Researcher: The target is a winged helix-turn-helix transcriptional regulator from Sphingomonadales: MKPTDLAELKVNATRMAGRLRLMSHPERLLMLCRMDEGEVSVTELVGLTGLSQSAVSQHLALLRDEGVVSIRGEAQTRFYSLSDPIVRGTIHALCDLCEQHCV

The starting binder is a nanobody, numbered sequentially rather than by an antibody scheme: QVQLVESGGGLVQAGGSLRLSCAASGSTSGLGRMGWYRQAPGKQREVVATSRINGYTNYADSVKGRFTISRDNDKNTVDLQMNNLKPEDTADYYCRALQFLPGGEIRFYWGQGTQVTVSS

Predicted complex (target, then binder):
Amino acid sequence: MKPTDLAELKVNATRMAGRLRLMSHPERLLMLCRMDEGEVSVTELVGLTGLSQSAVSQHLALLRDEGVVSIRGEAQTRFYSLSDPIVRGTIHALCDLCEQHCV
Amino acid sequence: QVQLVESGGGLVQAGGSLRLSCAASGSTSGLGRMGWYRQAPGKQREVVATSRINGYTNYADSVKGRFTISRDNDKNTVDLQMNNLKPEDTADYYCRALQFLPGGEIRFYWGQGTQVTVSS
């Protein structure tokens, strides 16, 4: 492994670790898995997680501020979707593994 | 909770076509992606095609351009149109679905499978 490869690996590892920390909360991970299926409203995420609307909104705000999710408005409803390719790819891999190994 | 029932398998000559259908029944609220998997004798089960709720689809490289997945979210059905079939497409084909349940549970289902045999 060349020295430049090692330096590049360390930068990538730091970036990946940051994304993994964003996904490390159980309820946030659940919301991300749902958003991988398509757009979702706050109301639906409240029902899915059992959290309060304010708690869901706080998690979504964190994800939005980090560039992980995007918002689209339609009438009086806001829809959230995944916008970060690293998180989307990680969620795909996790869902595939769960499909094979989870109960 | 959810049952998946496949249909449409059978024997077909190389170059021919088949259409597989899968219907989900039972407590289908929260159903997410649906897809088709296959397993040839002595091989591991592999993904063929998947369709998400929003219509996004993925295909295995070996079937791109020959197979088309389609989904009806209102009927909870997913179909696989298989064209230009080859002997190497011979396998048991399985429907699979993911379900999001309240309280953070994610559940997965398999159908019983339908056999596709492609003769040369």
């Amino acid at each position: 492994m060349k020295p430049t490869d090692l330096a590049e690996l360390k930068v990538n590892a730091t970036r990946m670790a940051g994304r993994l920390r964003l996904m490390s909360h159980p309820e946030r991970l659940l919301m991300l898995c749902r958003m991988d299926e398509g757009e979702v409203s706050v109301t639906e995420l409240v029902g899915l997680t059992g959290l309060s609307q304010s708690a869901v909104s706080q998690h979504l705000a964190l994800l939005r501020d980090e560039g992980v999710v995007s918002i689209r408005g339609e009438a009086q409803t806001r829809f959230y979707s995944l916008s970060d390719p690293i998180v989307r790819g990680t969620i795909h891999a996790l869902c595939d593994l769960c499909e094979q190994h989870c109960v | 909770q959810v049952q998946l029932v496949e249909s449409g398998g059978g024997l077909v000559q190389a170059g021919g076509s088949l259409r597989l259908s899968c219907a989900a029944s039972g407590s289908t609220s929260g159903l997410g992606r649906m897809g088709w998997y296959r397993q040839a004798p002595g091989k591991q089960r592999e993904v063929v095609a998947t369709s998400r709720i929003n219509g996004y689809t993925n295909y295995a490289d070996s079937v791109k351009g020959r197979f088309t997945i389609s989904r009806d979210n209102d009927k909870n059905t997913v179909d696989l149109q298989m064209n230009n079939l080859k002997p190497e497409d011979t396998a048991d084909y399985y429907c699979r679905a993911l379900q999001f349940l309240p309280g953070g549970e994610i559940r997965f289902y398999w159908g019983q499978g339908t056999q596709v045999t492609v003769s040369s």

How does it sit?

Modeller: The structures and binding effects here all come from computational prediction, not laboratory measurement. The binder's Arg33 in CDR1 and Arg52, Ile53 and Asn54 in CDR2 gather around the target's acidic Asp36 and Glu37. CDR3 lies against target Leu30, Cys33, Arg34 and Leu48, while binder Tyr37, Arg96 and Phe108 meet target Glu99.

Researcher: What does p.Arg52Asn do in CDR2?

Modeller: It is predicted to impair binding. Arg52 forms a salt bridge with target Asp36, hydrogen-bonds to its backbone, and rests against Glu37 and His92. The shorter, neutral asparagine yields no reliable pose.

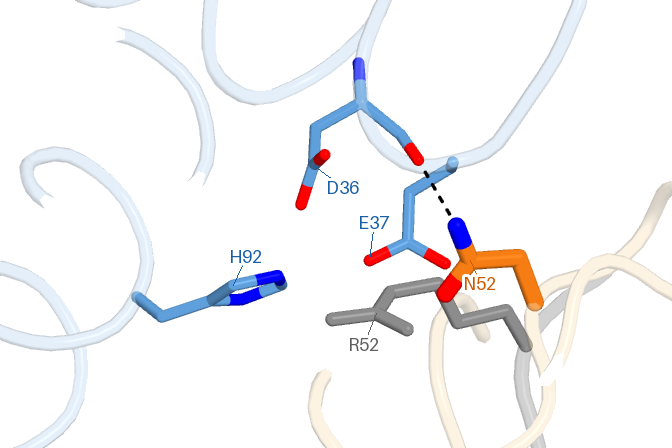
Binder p.Arg52Asn, with the old side chain gray, the new one orange, and target Asp36, Glu37 and His92 blue. Each close-up shows one of several predicted models, with close polar atoms joined by dashes; the discussion ignores those that don't recur across predictions.

Researcher: And p.Arg52Ser?

Modeller: Computed binding goes down. Serine offers a hydroxyl but lacks the charge for that salt bridge, and the mutant's placement is uncertain.

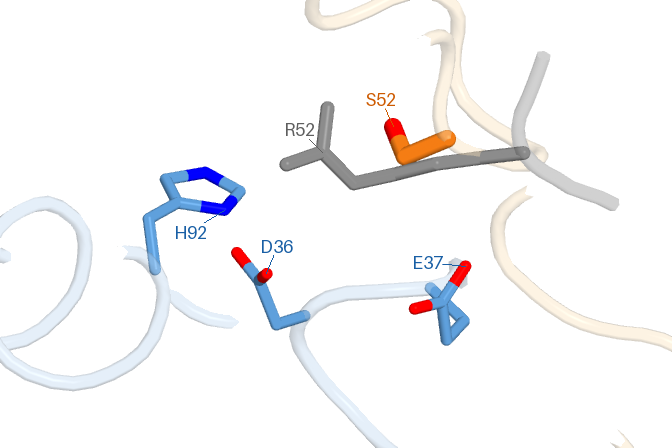
Binder p.Arg52Ser beside target Asp36, Glu37 and His92.

Researcher: What about p.Gly32Asn in CDR1?

Modeller: The predicted effect is negative. Gly32 only grazes target Glu37, and the mutant has no dependable pose, so contacts cannot explain the loss.

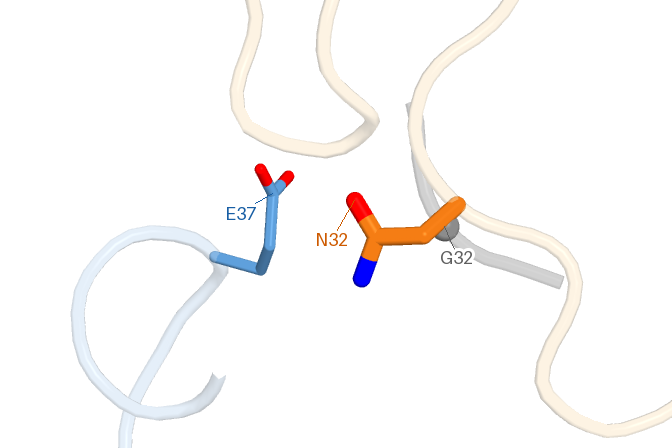
Binder p.Gly32Asn with target Glu37.

Researcher: How does p.Arg52Gly fare?

Modeller: Predicted affinity is lower. Glycine removes the side chain that reaches target Asp36, and the complex is poorly defined. In the starting design, Arg52 seems to help hold the binder in place.

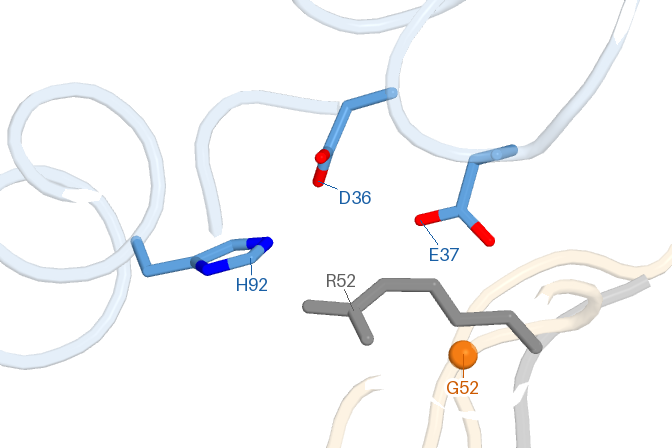
Binder p.Arg52Gly near target Asp36, Glu37 and His92.

Researcher: And p.Gly32Ile?

Modeller: It is disfavored by the calculation. A branched, hydrophobic residue replaces the glycine next to target Glu37, and no trustworthy arrangement emerges. The starting design remains the current lead.

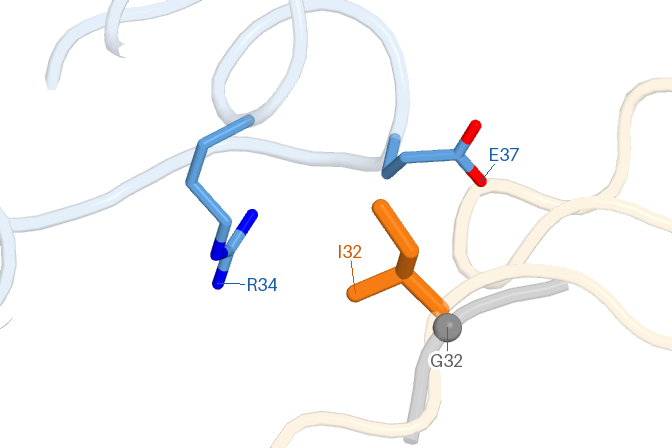
Binder p.Gly32Ile with target Arg34 and Glu37.

Researcher: What happens with p.Gly103Ile + p.Gly104Lys in CDR3?

Modeller: Computed binding goes up, and this mutant becomes the current lead. Both glycines make backbone-to-backbone hydrogen bonds with target Leu48, which their replacements keep. Ile103 adds a backbone bond to target Gly47. Lys104 lies against target Glu27, Leu30 and Thr49 and forms a salt bridge with Glu27. Lysine's hydrocarbon stem and charged tip plausibly suit this partly greasy, partly acidic patch, but neither mutation can be credited alone.

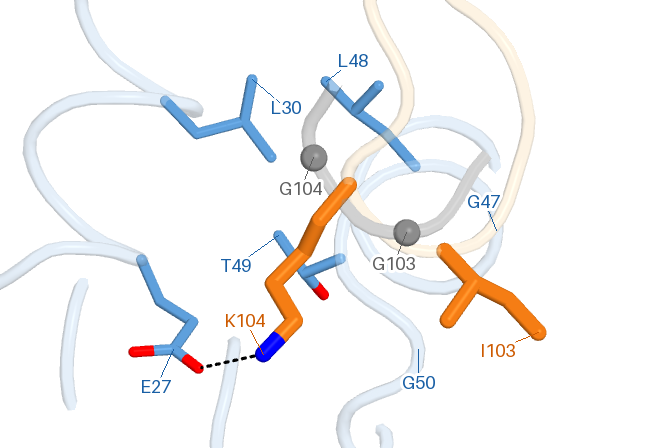
Binder p.Gly103Ile + p.Gly104Lys with target Glu27, Leu30, Gly47, Leu48, Thr49 and Gly50.

Researcher: On that background, what does p.Ile53Arg do in CDR2?

Modeller: It is predicted to improve binding and is carried forward. Isoleucine and arginine both touch target Glu37 and hydrogen-bond to it through their backbone, so the contacts do not explain the gain. A positive charge may simply suit these acidic surroundings.

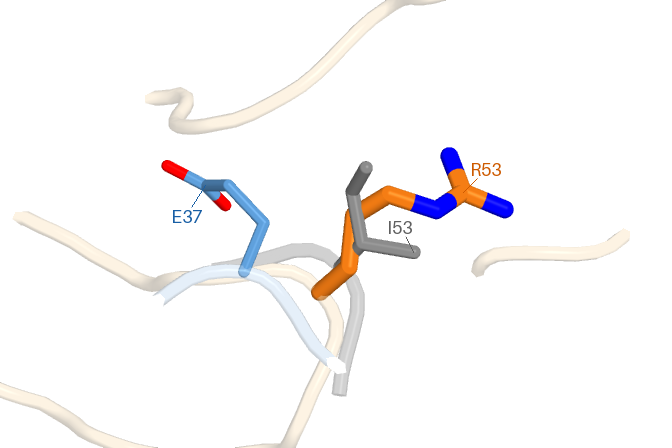
Binder p.Ile53Arg beside target Glu37.

Researcher: What about p.Gly32Ser?

Modeller: Predicted affinity is much lower. Serine makes fuller contact with target Glu37 than glycine does, but binder Arg53 and Phe100 lose their packing against that glutamate. Even a small side chain here appears to disturb its neighbours.

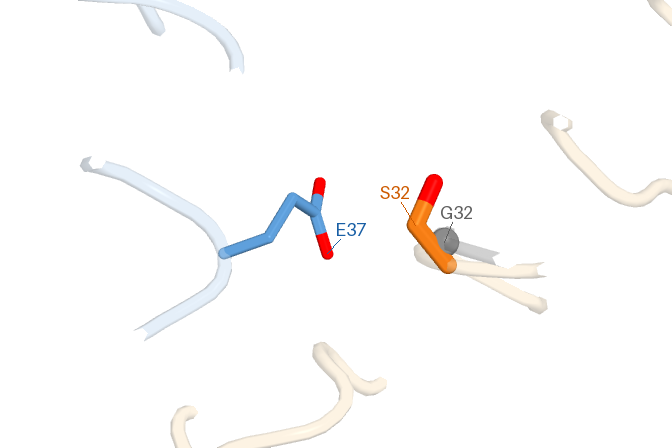
Binder p.Gly32Ser with target Glu37.

Researcher: And p.Gly32Tyr + p.Asn58Lys, spanning CDR1 and CDR2?

Modeller: The pair is strongly disfavored by the calculation. In the current lead, Gly32 brushes target Glu37 and Asn58 hydrogen-bonds to target Asp96, whereas the mutant cannot be placed with confidence. The other results at position 32 make tyrosine a suspect, but the lysine's share is unknown.

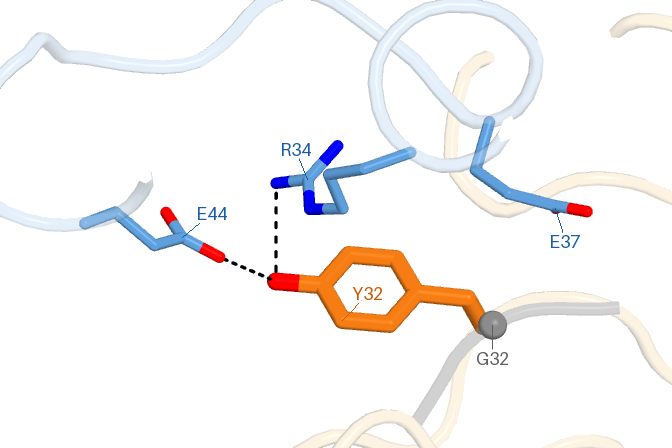
Binder p.Gly32Tyr with target Arg34, Glu37 and Glu44.

Researcher: How does p.Arg33Leu in CDR1 compare?

Modeller: Computed binding goes down. In the current lead, Arg33 touches target Glu37 and Cys95 and forms a salt bridge with Glu99. Leucine keeps only the backbone hydrogen bond to Glu37. Binder Arg52 gains a salt bridge to target Glu37, and binder Tyr56 a hydrogen bond to target Arg88, but these apparently do not make up for the long, charged side chain. Arg33 stays.

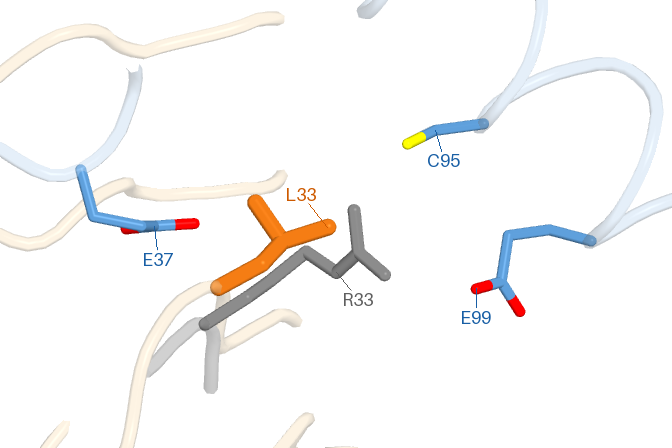
Binder p.Arg33Leu with target Glu37, Cys95 and Glu99.

Researcher: What does p.Arg52Asn do in the current lead?

Modeller: Predicted affinity is much higher, making this mutant the current lead. Arginine's salt bridge to target Asp36 and its packing against Asp36, Glu37 and His92 give way to hydrogen bonds from asparagine to Asp36's side chain and backbone. Elsewhere, binder Arg33 gains a salt bridge to target Asp96, binder Val47 meets target Gln100, and binder Thr50 hydrogen-bonds to target Glu99. Binder Asn54 loses its backbone bond to target Glu37.

The same mutation is disfavored in the starting design, so context matters. With Arg53, Ile103 and Lys104 present, a shorter residue may let the binder settle against the target helix bearing Asp96 and Glu99.

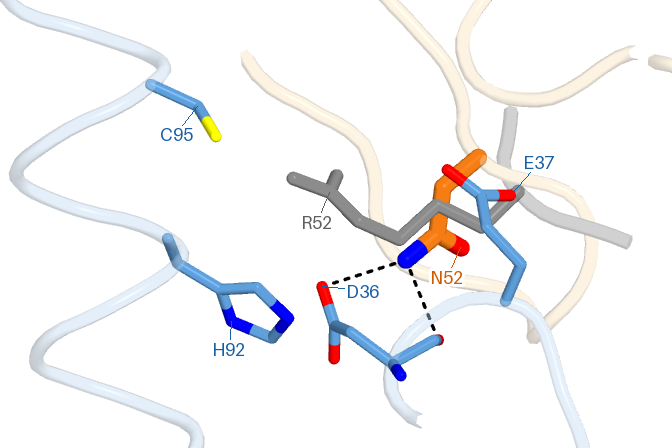
Binder p.Arg52Asn with target Asp36, Glu37, His92 and Cys95.

Researcher: And p.Ile106Pro in CDR3?

Modeller: The predicted effect is strongly negative. Proline still touches target Leu30, as isoleucine does. However, binder Ile103 loses its backbone bond to target Leu48, and binder Lys104 loses its packing and salt bridge with target Glu27. Proline's constrained backbone probably reshapes the loop.

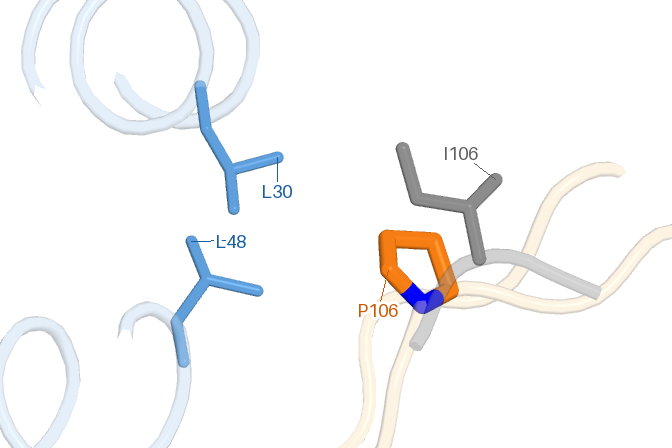
Binder p.Ile106Pro beside target Leu30 and Leu48.

Researcher: What about p.Arg53Glu + p.Tyr56Gly in CDR2?

Modeller: Computed binding goes down sharply, with no credible pose. In the current lead, Arg53 contacts target Glu37, while Tyr56 lies against target His92 and Asp96 and hydrogen-bonds to the latter. Charge repulsion from glutamate and loss of the aromatic ring could each contribute, but their effects cannot be separated.

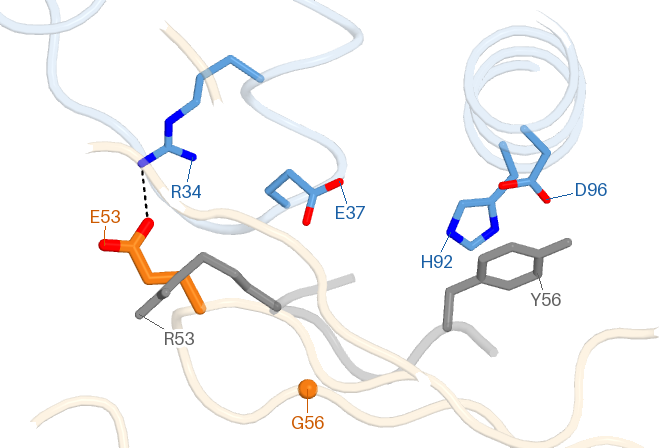
Binder p.Arg53Glu + p.Tyr56Gly with target Arg34, Glu37, His92 and Asp96.

Researcher: How does p.Asn54Phe fare in the same loop?

Modeller: It is predicted to impair binding severely. Asn54 rests against target Glu37, and with phenylalanine the binder's position becomes uncertain. A large hydrophobic ring may fit poorly at this polar spot.

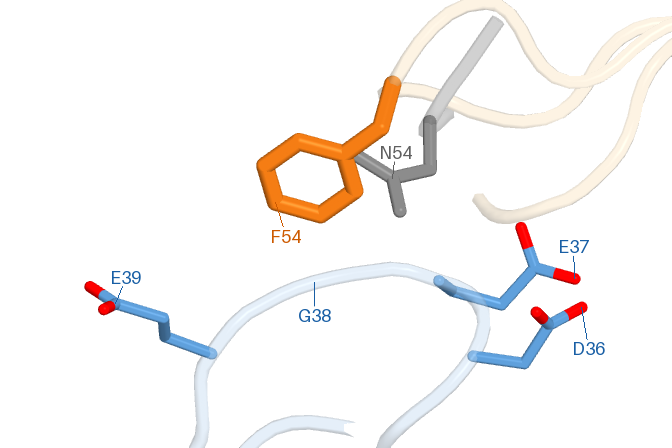
Binder p.Asn54Phe with target Asp36, Glu37, Gly38 and Glu39.

Researcher: And p.Asn54Ser?

Modeller: Predicted affinity is essentially unchanged, so the current lead keeps Asn54. Serine trades the contact with target Glu37 for a hydrogen bond to the backbone of target Asp36, suggesting that either small polar residue can serve.

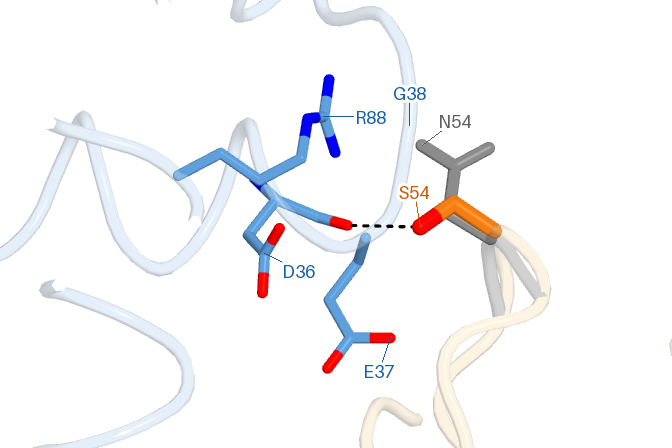
Binder p.Asn54Ser with target Asp36, Glu37, Gly38 and Arg88.

Researcher: What does p.Gly32Asp do?

Modeller: It is heavily disfavored by the calculation and gives no reliable pose. Aspartate might repel target Glu37, which glycine only skims. Since neutral replacements also fare poorly, limited room or a need for glycine's backbone flexibility is the likelier common cause.

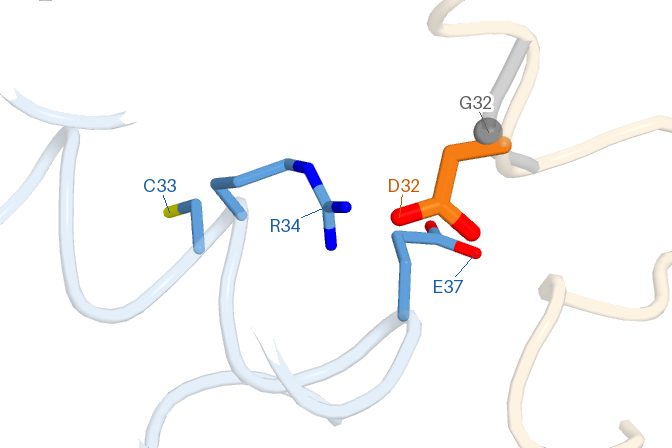
Binder p.Gly32Asp laid onto the current lead's pose, with target Cys33, Arg34 and Glu37.

Researcher: Which design is best overall?

Modeller: The one carrying p.Arg52Asn + p.Ile53Arg + p.Gly103Ile + p.Gly104Lys. Its predicted affinity is far higher than the starting design's, and its interface is modelled with confidence. Its sequence is: QVQLVESGGGLVQAGGSLRLSCAASGSTSGLGRMGWYRQAPGKQREVVATSNRNGYTNYADSVKGRFTISRDNDKNTVDLQMNNLKPEDTADYYCRALQFLPIKEIRFYWGQGTQVTVSS

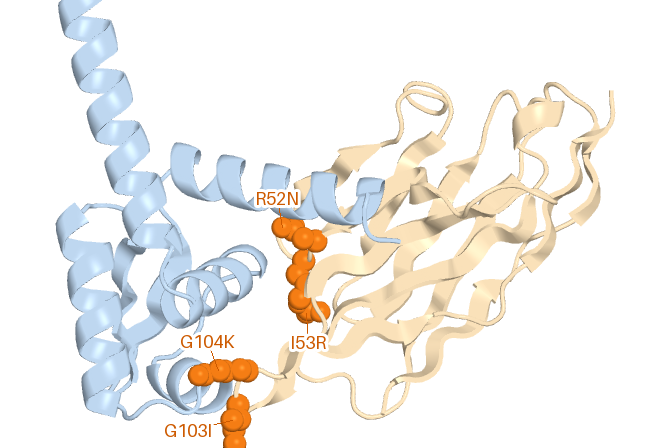
The final complex, with the target pale blue, the binder pale orange, and side chains that differ from the start as orange spheres.

Researcher: What does this target want from a binder?

Modeller: The predictions favor positive and polar side chains facing its acidic helices. Binder Arg33 pairs with target Asp96 and Glu99, and binder Arg53 sits by target Glu37. A compact Asn52 hydrogen-bonds to target Asp36, though it is favored only in the design carrying the other retained mutations. Binder Tyr37, Val47, Thr50, Tyr56 and Asn58 line the target stretch from His92 to Val103.

In CDR3, the favored design has hydrophobic Phe100 and Ile106 against target Leu30, backbone bonds from Ile103 and Lys104 to target Leu48, and the lysine's charge at target Glu27. The predictions also favor keeping glycine at binder position 32 and a small polar residue at 54, while avoiding leucine at 33, phenylalanine at 54, proline at 106, and glutamate at 53 combined with glycine at 56.